Side-chain swaps in a nanobody against a universal stress protein

The target is a universal stress protein from Streptomyces mirabilis.

Target sequence: MRAGELPEDERVPVVDGSPPSTAPYLPVVLGLDPDASADDLIGYAFGTAAVRSAPLHVVHPWTLPAGTLRPWRHRFPGTTVREHRVDGDPGPRLLEASARAGLLVVGRRTGRGPGRAARSLIRHAGCPVAVVPHD

Starting nanobody: QVQLQESGGGLVQAGGSLRLSCAASGRTSSIRAMGWFRQAPGKEREFVAAIGWRDDYTNYADSVKGRFTISRDNAKNTVYLQMNSLKPEDTAVYYCAAEARTRSGSYKNYWGQGTQVTVSS

A model of the two together, with the target as the first chain:
């Protein structure tokens, strides 16, 4: 399969990576790219954290508009949300966080496979990685 | 391709106020957001505030909410940081930052030289 393509339904998240080595209540970690406008990605991460009764940690660019997460915080008021603002590539922070996380959540463009950063996380993360399609 | 110049730093007593300015030049039409970071001696550079260049969104670090206000003047390509109720813990070099689109379509961060803010007790 070429990078950037999925063999089945490209709108279905794919969870990939090592078997869980951590308890299910450990944080869900969401990584947002600098160019992300990804309601599907954010919604998946919030919904998953809520189902797991786990905190949500969001690693995002310092320039993310403040209103981006607000509707989701309102929809999921029982979920503890921590924001980690970065001034560069979130990959290293996501990899570091994976050692103490229950799930990493990252995006891919619909119709394309995961990029190099996501593939590196799947291979090296200390927890499963969900790759969520978004437009 | 974007140059940033801060001004307005200085020495102020606790409880006082300062207003920082940051003028952008170069490819300013490519700017998406501007903001401020600060770095105290021996500490990592930390986020202070951000403002969207084409919208009204602002964002603040918890440590400065209610005391600092970021604003912009697009005609002057300038962002401002109004700092009120200053504390000794606010002592740092303050750096202006801009996120701007490159010709290749990716976004890049640009940094100013920094301006010293010293808050005495």
């Amino acid at each position: 399969m070429r990078a950037g393509e999925l063999p089945e339904d490209e709108r279905v998240p794919v969870v990939d990576g090592s078997p869980p080595s951590t308890a299910p209540y450990l944080p869900v970690v969401l990584g947002l790219d600098p160019d992300a406008s990804a309601d599907d990605l954010i919604g998946y991460a919030f919904g998953t954290a809520a189902v797991r009764s786990a905190p949500l940690h969001v690693v995002h660019p310092w320039t993310l508009p403040a209103g981006t997460l607000r509707p989701w915080r309102h929809r999921f008021p029982g979920t503890t949300v921590r924001e980690h603002r970065v001034d560069g590539d979130p990959g290293p922070r996501l990899l570091e966080a994976s050692a103490r996380a229950g799930l990493l959540v990252v995006g891919r463009r619909t119709g394309r496979g995961p990029g190099r950063a996501a593939r590196s996380l799947i291979r090296h993360a200390g927890c499963p990685v969900a790759v969520v399609p978004h437009d | 391709q974007v140059q940033l110049q801060e001004s307005g730093g200085g020495l102020v007593q606790a409880g006082g106020s300062l207003r920082l300015s940051c003028a952008a030049s170069g490819r300013t039409s490519s700017i998406r957001a501007m903001g401020w970071f600060r770095q105290a001696p021996g500490k990592e550079r930390e986020f202070v505030a951000a403002i969207g260049w084409r919208d009204d969104y602002t964002n603040y670090a918890d440590s400065v909410k209610g005391r600092f206000t970021i604003s912009r003047d697009n005609a002057k390509n300038t962002v401002y940081l109004q700092m009120n109720s200053l504390k000794p813990e606010d002592t740092a070099v303050y750096y202006c930052a801009a996120e701007a689109r490159t010709r290749s379509g990716s976004y890049k961060n640009y940094w100013g030289q920094g301006t010293q803010v010293t808050v005495s007790s």

Every structure here is predicted, and every verdict on binding is computed from those structures rather than measured.

Mutant 1. The starting nanobody, numbered sequentially along its chain, is the first baseline and receives Y57M and N109Q. Y57 in CDR2 rests against target P65, while N109 in CDR3 hydrogen-bonds to target W62 and the backbone of target D87. Predicted binding is essentially unchanged, so the baseline stays. M57 now touches target A66, and Q109 lies against target W62 without either hydrogen bond. Binder N59 gains packing with target R85, while binder A33 leaves target T63. These gains and losses may roughly cancel.

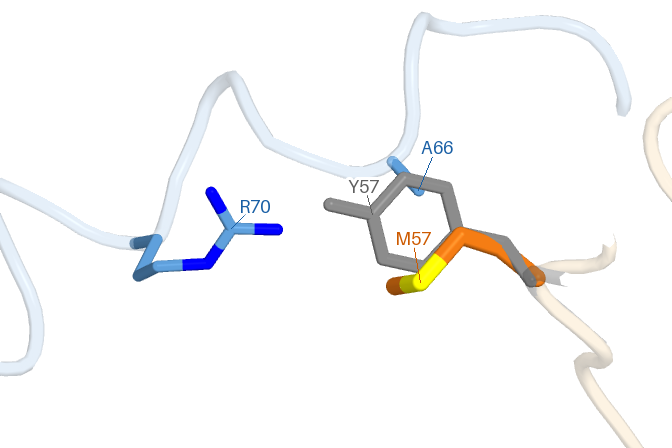
Y57M near target A66 and R70, with the old binder overlaid on the new pose, the old side chain gray, the new one orange and target residues blue. These views use one predicted model apiece and draw its polar contacts as dashes; the text counts only contacts that most of the models share.

Mutant 2. Two swaps fall in CDR3, E99L and S106Y. E99 touches and hydrogen-bonds to target T63, whereas S106 has no lasting partner. The pair is predicted to diminish binding and is dropped. No reliable pose emerges, so new contacts cannot be read. Leucine's side chain cannot hydrogen-bond to a threonine hydroxyl, which is a plausible cost, but the bulky new tyrosine could also contribute.

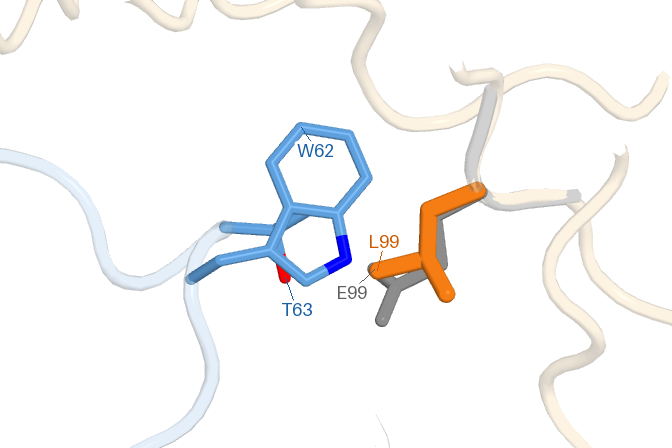
E99L overlaid on the baseline pose, beside target W62 and T63.

Mutant 3. G35I in CDR1 comes with Y57F in CDR2. G35 only grazes target W62, and Y57 sits against target P65. The predicted effect is strongly negative, and neither swap is kept. The nanobody's placement becomes uncertain. Glycine has no side chain, so a branched isoleucine may take up room that the target's tryptophan needs, although this mutant alone cannot separate the two swaps.

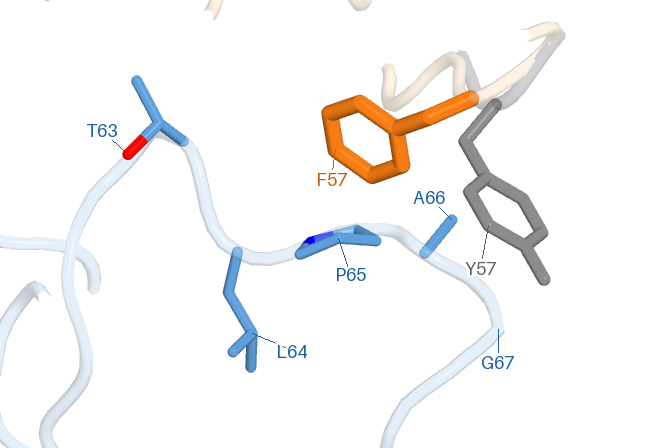
Y57F overlaid on the baseline pose, along the target stretch from T63 to G67.

Mutant 4. N109F alone replaces the CDR3 amide that hydrogen-bonds to target W62 and the target D87 backbone. It is predicted to diminish binding sharply, leaving the baseline in place. There is no dependable pose to inspect. Lost hydrogen bonds are probably only part of the reason, since glutamine also loses them in mutant 1. A large, rigid, nonpolar ring may simply fit this site poorly.

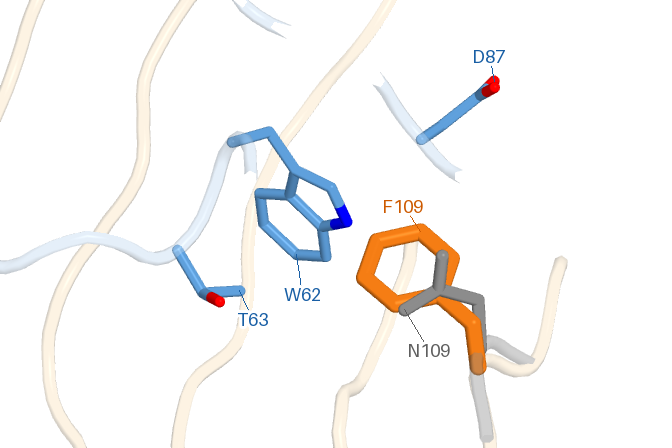
N109F superimposed on the baseline pose, with target W62, T63 and D87.

Mutant 5. Y57F in CDR2 joins E99Q and S104P in CDR3. Y57 contacts target P65, E99 hydrogen-bonds to target T63, and S104 makes no consistent contact. Together they are predicted to boost binding, and this mutant becomes the baseline. F57 touches target T63 as well as P65, Q99 keeps the hydrogen bond, and P104 stays off the target. Broader ring packing, removal of a charge at the interface or a stiffer CDR3 could each help, but none is tested alone. The tolerance of F57 here also points to G35I as the likelier problem in mutant 3.

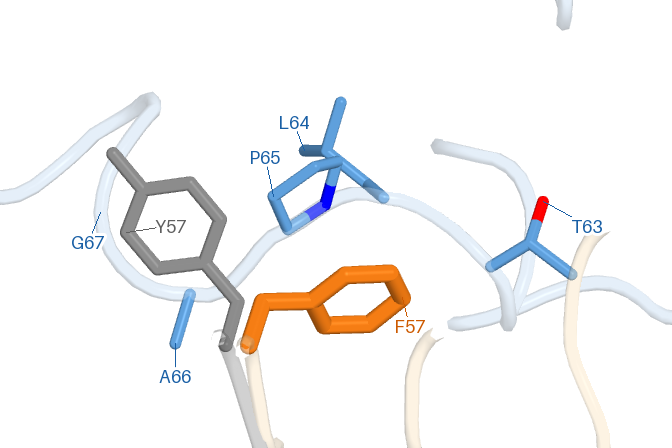
Y57F beside target T63, L64, P65, A66 and G67.

Mutant 6. The swaps are F57L, Y107F and N109Y. F57 lies against target T63 and P65, Y107 in CDR3 brushes target P34 and D35, and N109 links target W62 and D87. The predicted effect is large and negative, so all three are discarded. The model settles on no trustworthy arrangement. N109Y is a natural suspect because it resembles N109F, though the other swaps may add to the loss.

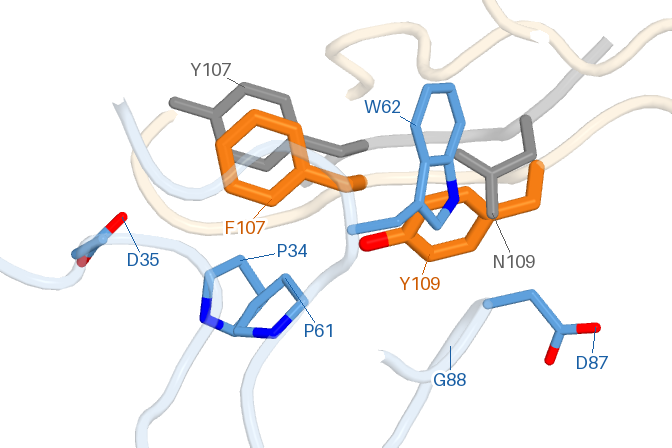
N109Y and Y107F with target P34, D35, P61, W62, D87 and G88.

Mutant 7. R54N removes a positive charge from a CDR2 position with no regular target partner. Predicted binding hardly moves, and the baseline is retained. N54 finds no partner either, which suggests that the interface depends little on this side chain.

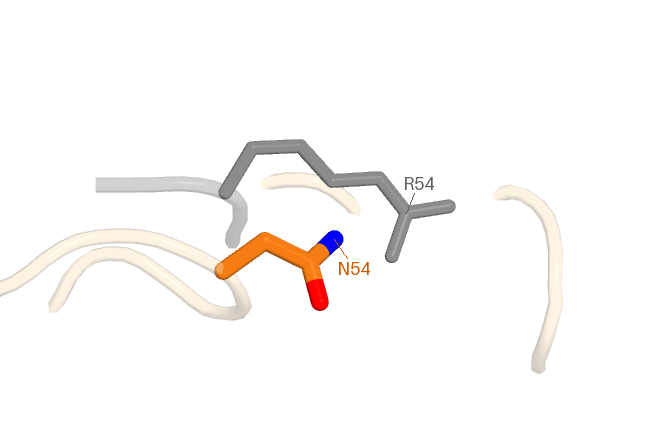
R54N, with no target residue near enough to show.

Mutant 8. R54N returns alongside T102P in CDR3, and neither original residue holds a steady contact. This combination is predicted to boost binding, and both swaps enter the baseline. The new residues also stay off the target, but binder N59 gains a hydrogen bond to the target A66 backbone, and binder R101 touches target P34 and bonds to its backbone. Since R54N alone is neutral, T102P probably makes the difference, by itself or together with N54. Proline restricts the backbone and may help position the neighbouring R101.

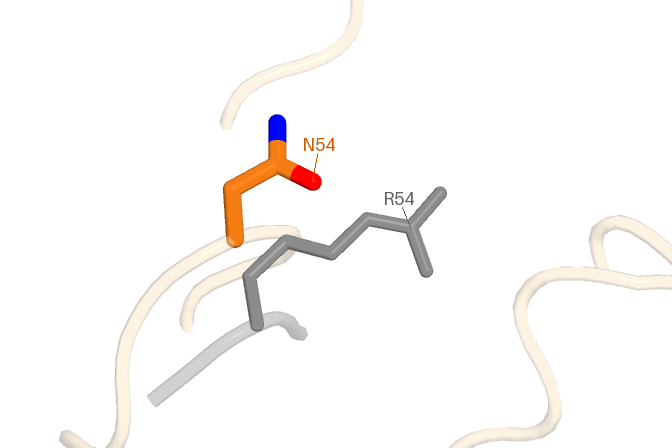
The R54N swap in this mutant, with no target residue in drawing range.

Mutant 9. G35N and N109D change two neighbours of target W62. G35 skims it, and N109 hydrogen-bonds to it and to the target D87 backbone. A strongly negative predicted effect rules out the pair, and the pose is unresolved. Aspartate is about the size of asparagine, but it cannot donate a side-chain hydrogen bond and would bring negative charge near target D87. Crowding at binder position 35 is another possible cause.

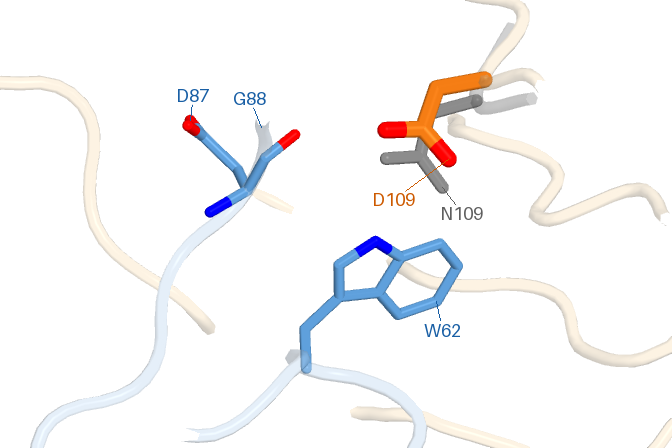
N109D overlaid on the baseline pose, near target W62, D87 and G88.

Mutant 10. N59R alters a CDR2 residue that now hydrogen-bonds to the backbone of target W62, L64 and A66 and also leans on A66. The swap is predicted to diminish binding and is not kept. R59 retains only the bond to target L64, and its positive charge sits near target R85. A short amide, able both to donate and to accept hydrogen bonds, seems better matched to this loop than a long side chain facing a like charge.

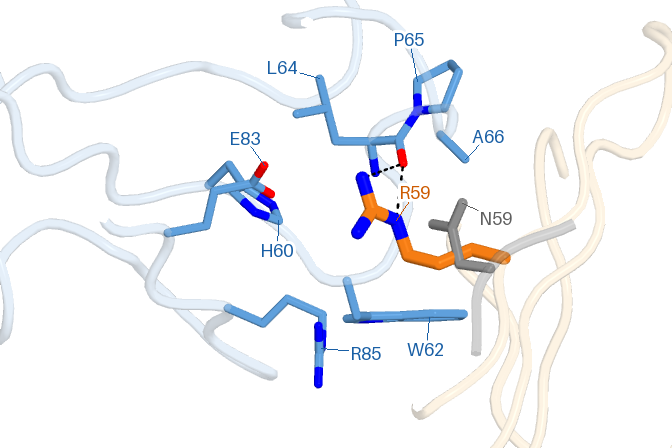
N59R among target H60, W62, L64, P65, A66, E83 and R85.

Mutant 11. N109R puts a positive side chain in place of the amide bonded to target W62 and the target D87 backbone. The predicted effect is severely negative, and the baseline stands. No credible pose is found. Although arginine could in principle pair with the target's aspartate, its bulk and charge may be hard to accommodate here. Across the substitutions so far, only glutamine, another neutral amide, appears tolerated.

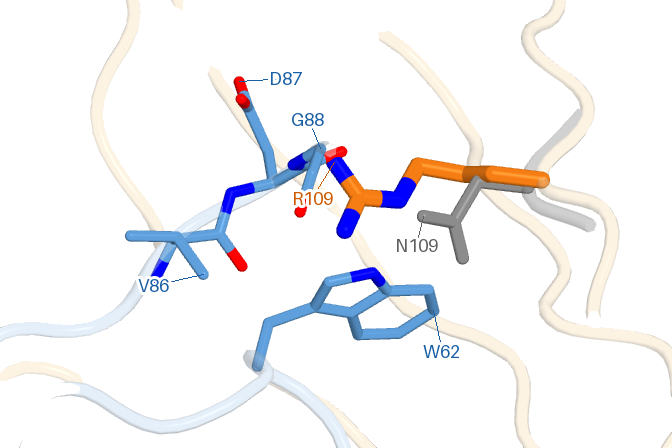
N109R superimposed on the baseline pose, with target W62, V86, D87 and G88.

Mutant 12. D55V exchanges an acidic CDR2 residue with no stable target contact for a small hydrophobic one. The predicted effect is positive, making this the new baseline. V55 does not engage the target either. Elsewhere, binder R32 takes over from binder R101 in touching target P34 and bonding to its backbone, and binder N59 gains packing with target P65. The benefit may come indirectly through loop shape or charge, but the contacts do not establish how.

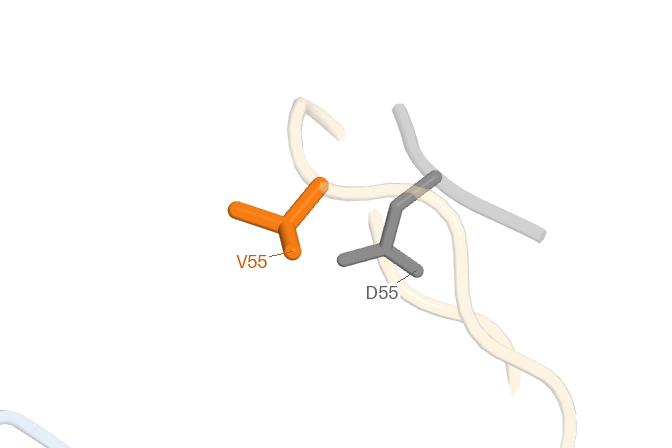
D55V, with no target residue close enough to appear.

Mutant 13. R32S shortens the CDR1 residue that lies against target P34 and hydrogen-bonds to its backbone. This is predicted to diminish binding, so arginine stays. S32 makes no lasting contact, and binder Y107 also loses packing and a hydrogen bond with target D35. Serine is probably too short to reach this loop, and arginine's hold on it may support the tyrosine's contacts.

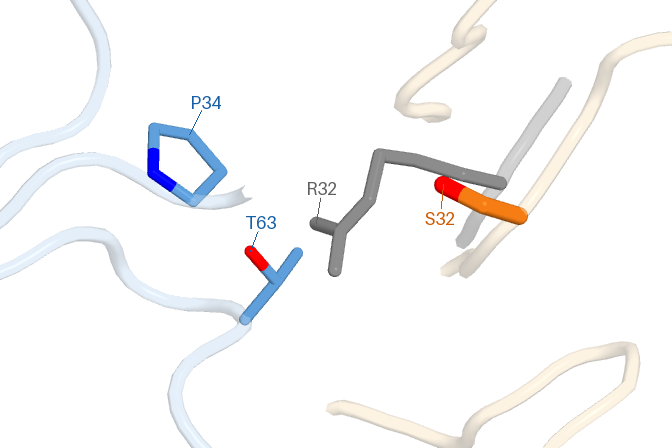
R32S with target P34 and T63.

Mutant 14. A97Q and Y107F both lie in CDR3. A97 sits against target W62, while Y107 now rests on target P34 and D35 and hydrogen-bonds to both the backbone and side chain of D35. The pair is predicted to diminish binding greatly and is set aside. The complex is too uncertain to show new contacts. Glutamine may crowd the tryptophan, and phenylalanine lacks tyrosine's hydrogen-bonding hydroxyl, so either could be responsible.

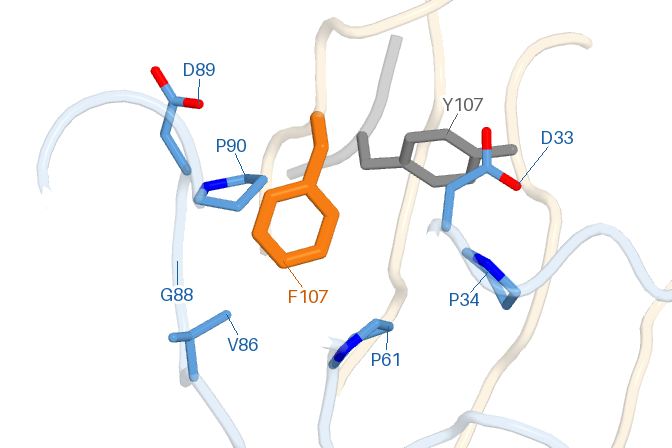
Y107F amid target D33, P34, P61, V86, G88, D89 and P90.

Mutant 15. F57A is paired with R101P. F57 covers target T63 and P65, and R101 in CDR3 forms a salt bridge with target D35 while lying near the like-charged target R109. The predicted effect is negative, and the baseline holds. A57 reaches only target P65, and P101 has no steady partner. Binder R32 leaves target P34 for a salt bridge with target D35, and binder N59 loses its bond to the target W62 backbone. New contacts from binder T58 to target A66 and from binder Y107 to target G88 apparently fail to compensate.

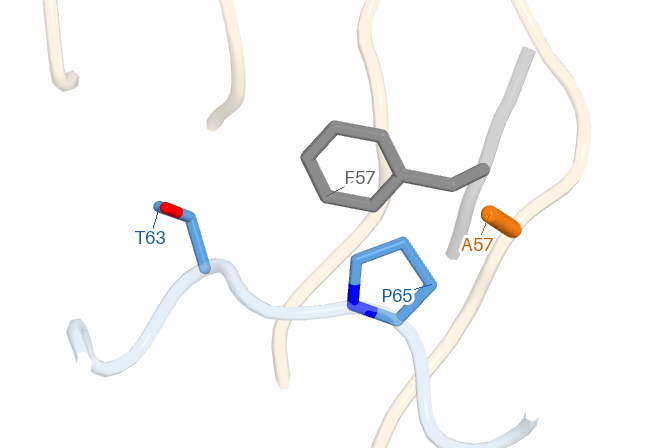
F57A beside target T63 and P65.

Mutant 16. R32I, G35K and Y107R arrive together. R32 bonds to the target P34 backbone, G35 lightly touches target W62, and Y107 engages target P34 and D35. They are predicted to diminish binding steeply, and none is carried forward. Without a reliable pose, the blame cannot be divided. Isoleucine lacks arginine's hydrogen-bond donors, lysine adds bulk and charge near the tryptophan, and arginine replaces an aromatic packing surface.

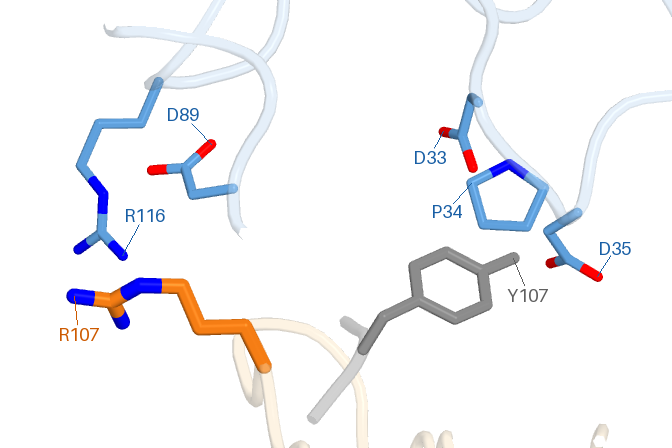
Y107R overlaid on the baseline pose, near target D33, P34, D35, D89 and R116.

Mutant 17. G105A adds a methyl group to a CDR3 residue in glancing contact with target D35. The predicted effect is about neutral, so the baseline is unchanged. A105 has no consistent contact, and binder Y107 loses its packing against target D35. That packing may matter less than the tyrosine's hydrogen bonds, which remain.

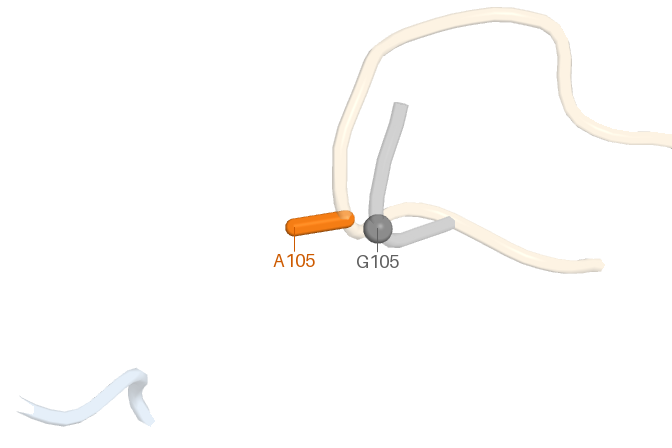
G105A, with no target residue near enough to draw.

The best design overall is mutant 12, which carries R54N, D55V, Y57F, E99Q, T102P and S104P. Together these swaps are predicted to boost binding greatly over the start, and the interface is modelled with confidence.

Final nanobody: QVQLQESGGGLVQAGGSLRLSCAASGRTSSIRAMGWFRQAPGKEREFVAAIGWNVDFTNYADSVKGRFTISRDNAKNTVYLQMNSLKPEDTAVYYCAAQARPRPGSYKNYWGQGTQVTVSS

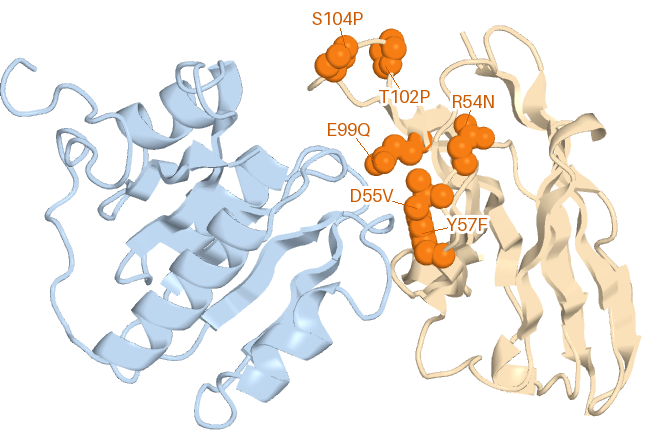
The whole final complex, with the target pale blue, the binder pale orange and side chains that differ from the start as orange spheres.

The predictions favor a binder built around target W62, which is surrounded by binder F37, F47, A50, A97, Q99 and N109. Position 109 appears to need a neutral amide, so avoid aromatic or charged residues there. Keeping binder G35 and A97 small also looks prudent, although they are only enlarged alongside other swaps. Nearby, target D87 forms a salt bridge with binder R45 and touches binder F37 and W111, framework residues that no swap tests.

Along target T63 to A66, the favored binder residues are phenylalanine at 57 for packing, asparagine at 59 for backbone hydrogen bonds, and a polar partner for target T63, such as glutamine, at 99. Avoid arginine at 59, close to target R85. At target P34 and D35, the predictions favor the reach of binder R32 and, less directly, the ring and hydroxyl of Y107 and the charge of R101. Beyond the contact surface, they favor valine at binder position 55 and the combinations that bring prolines into CDR3, possibly because these help arrange the residues that do touch the target.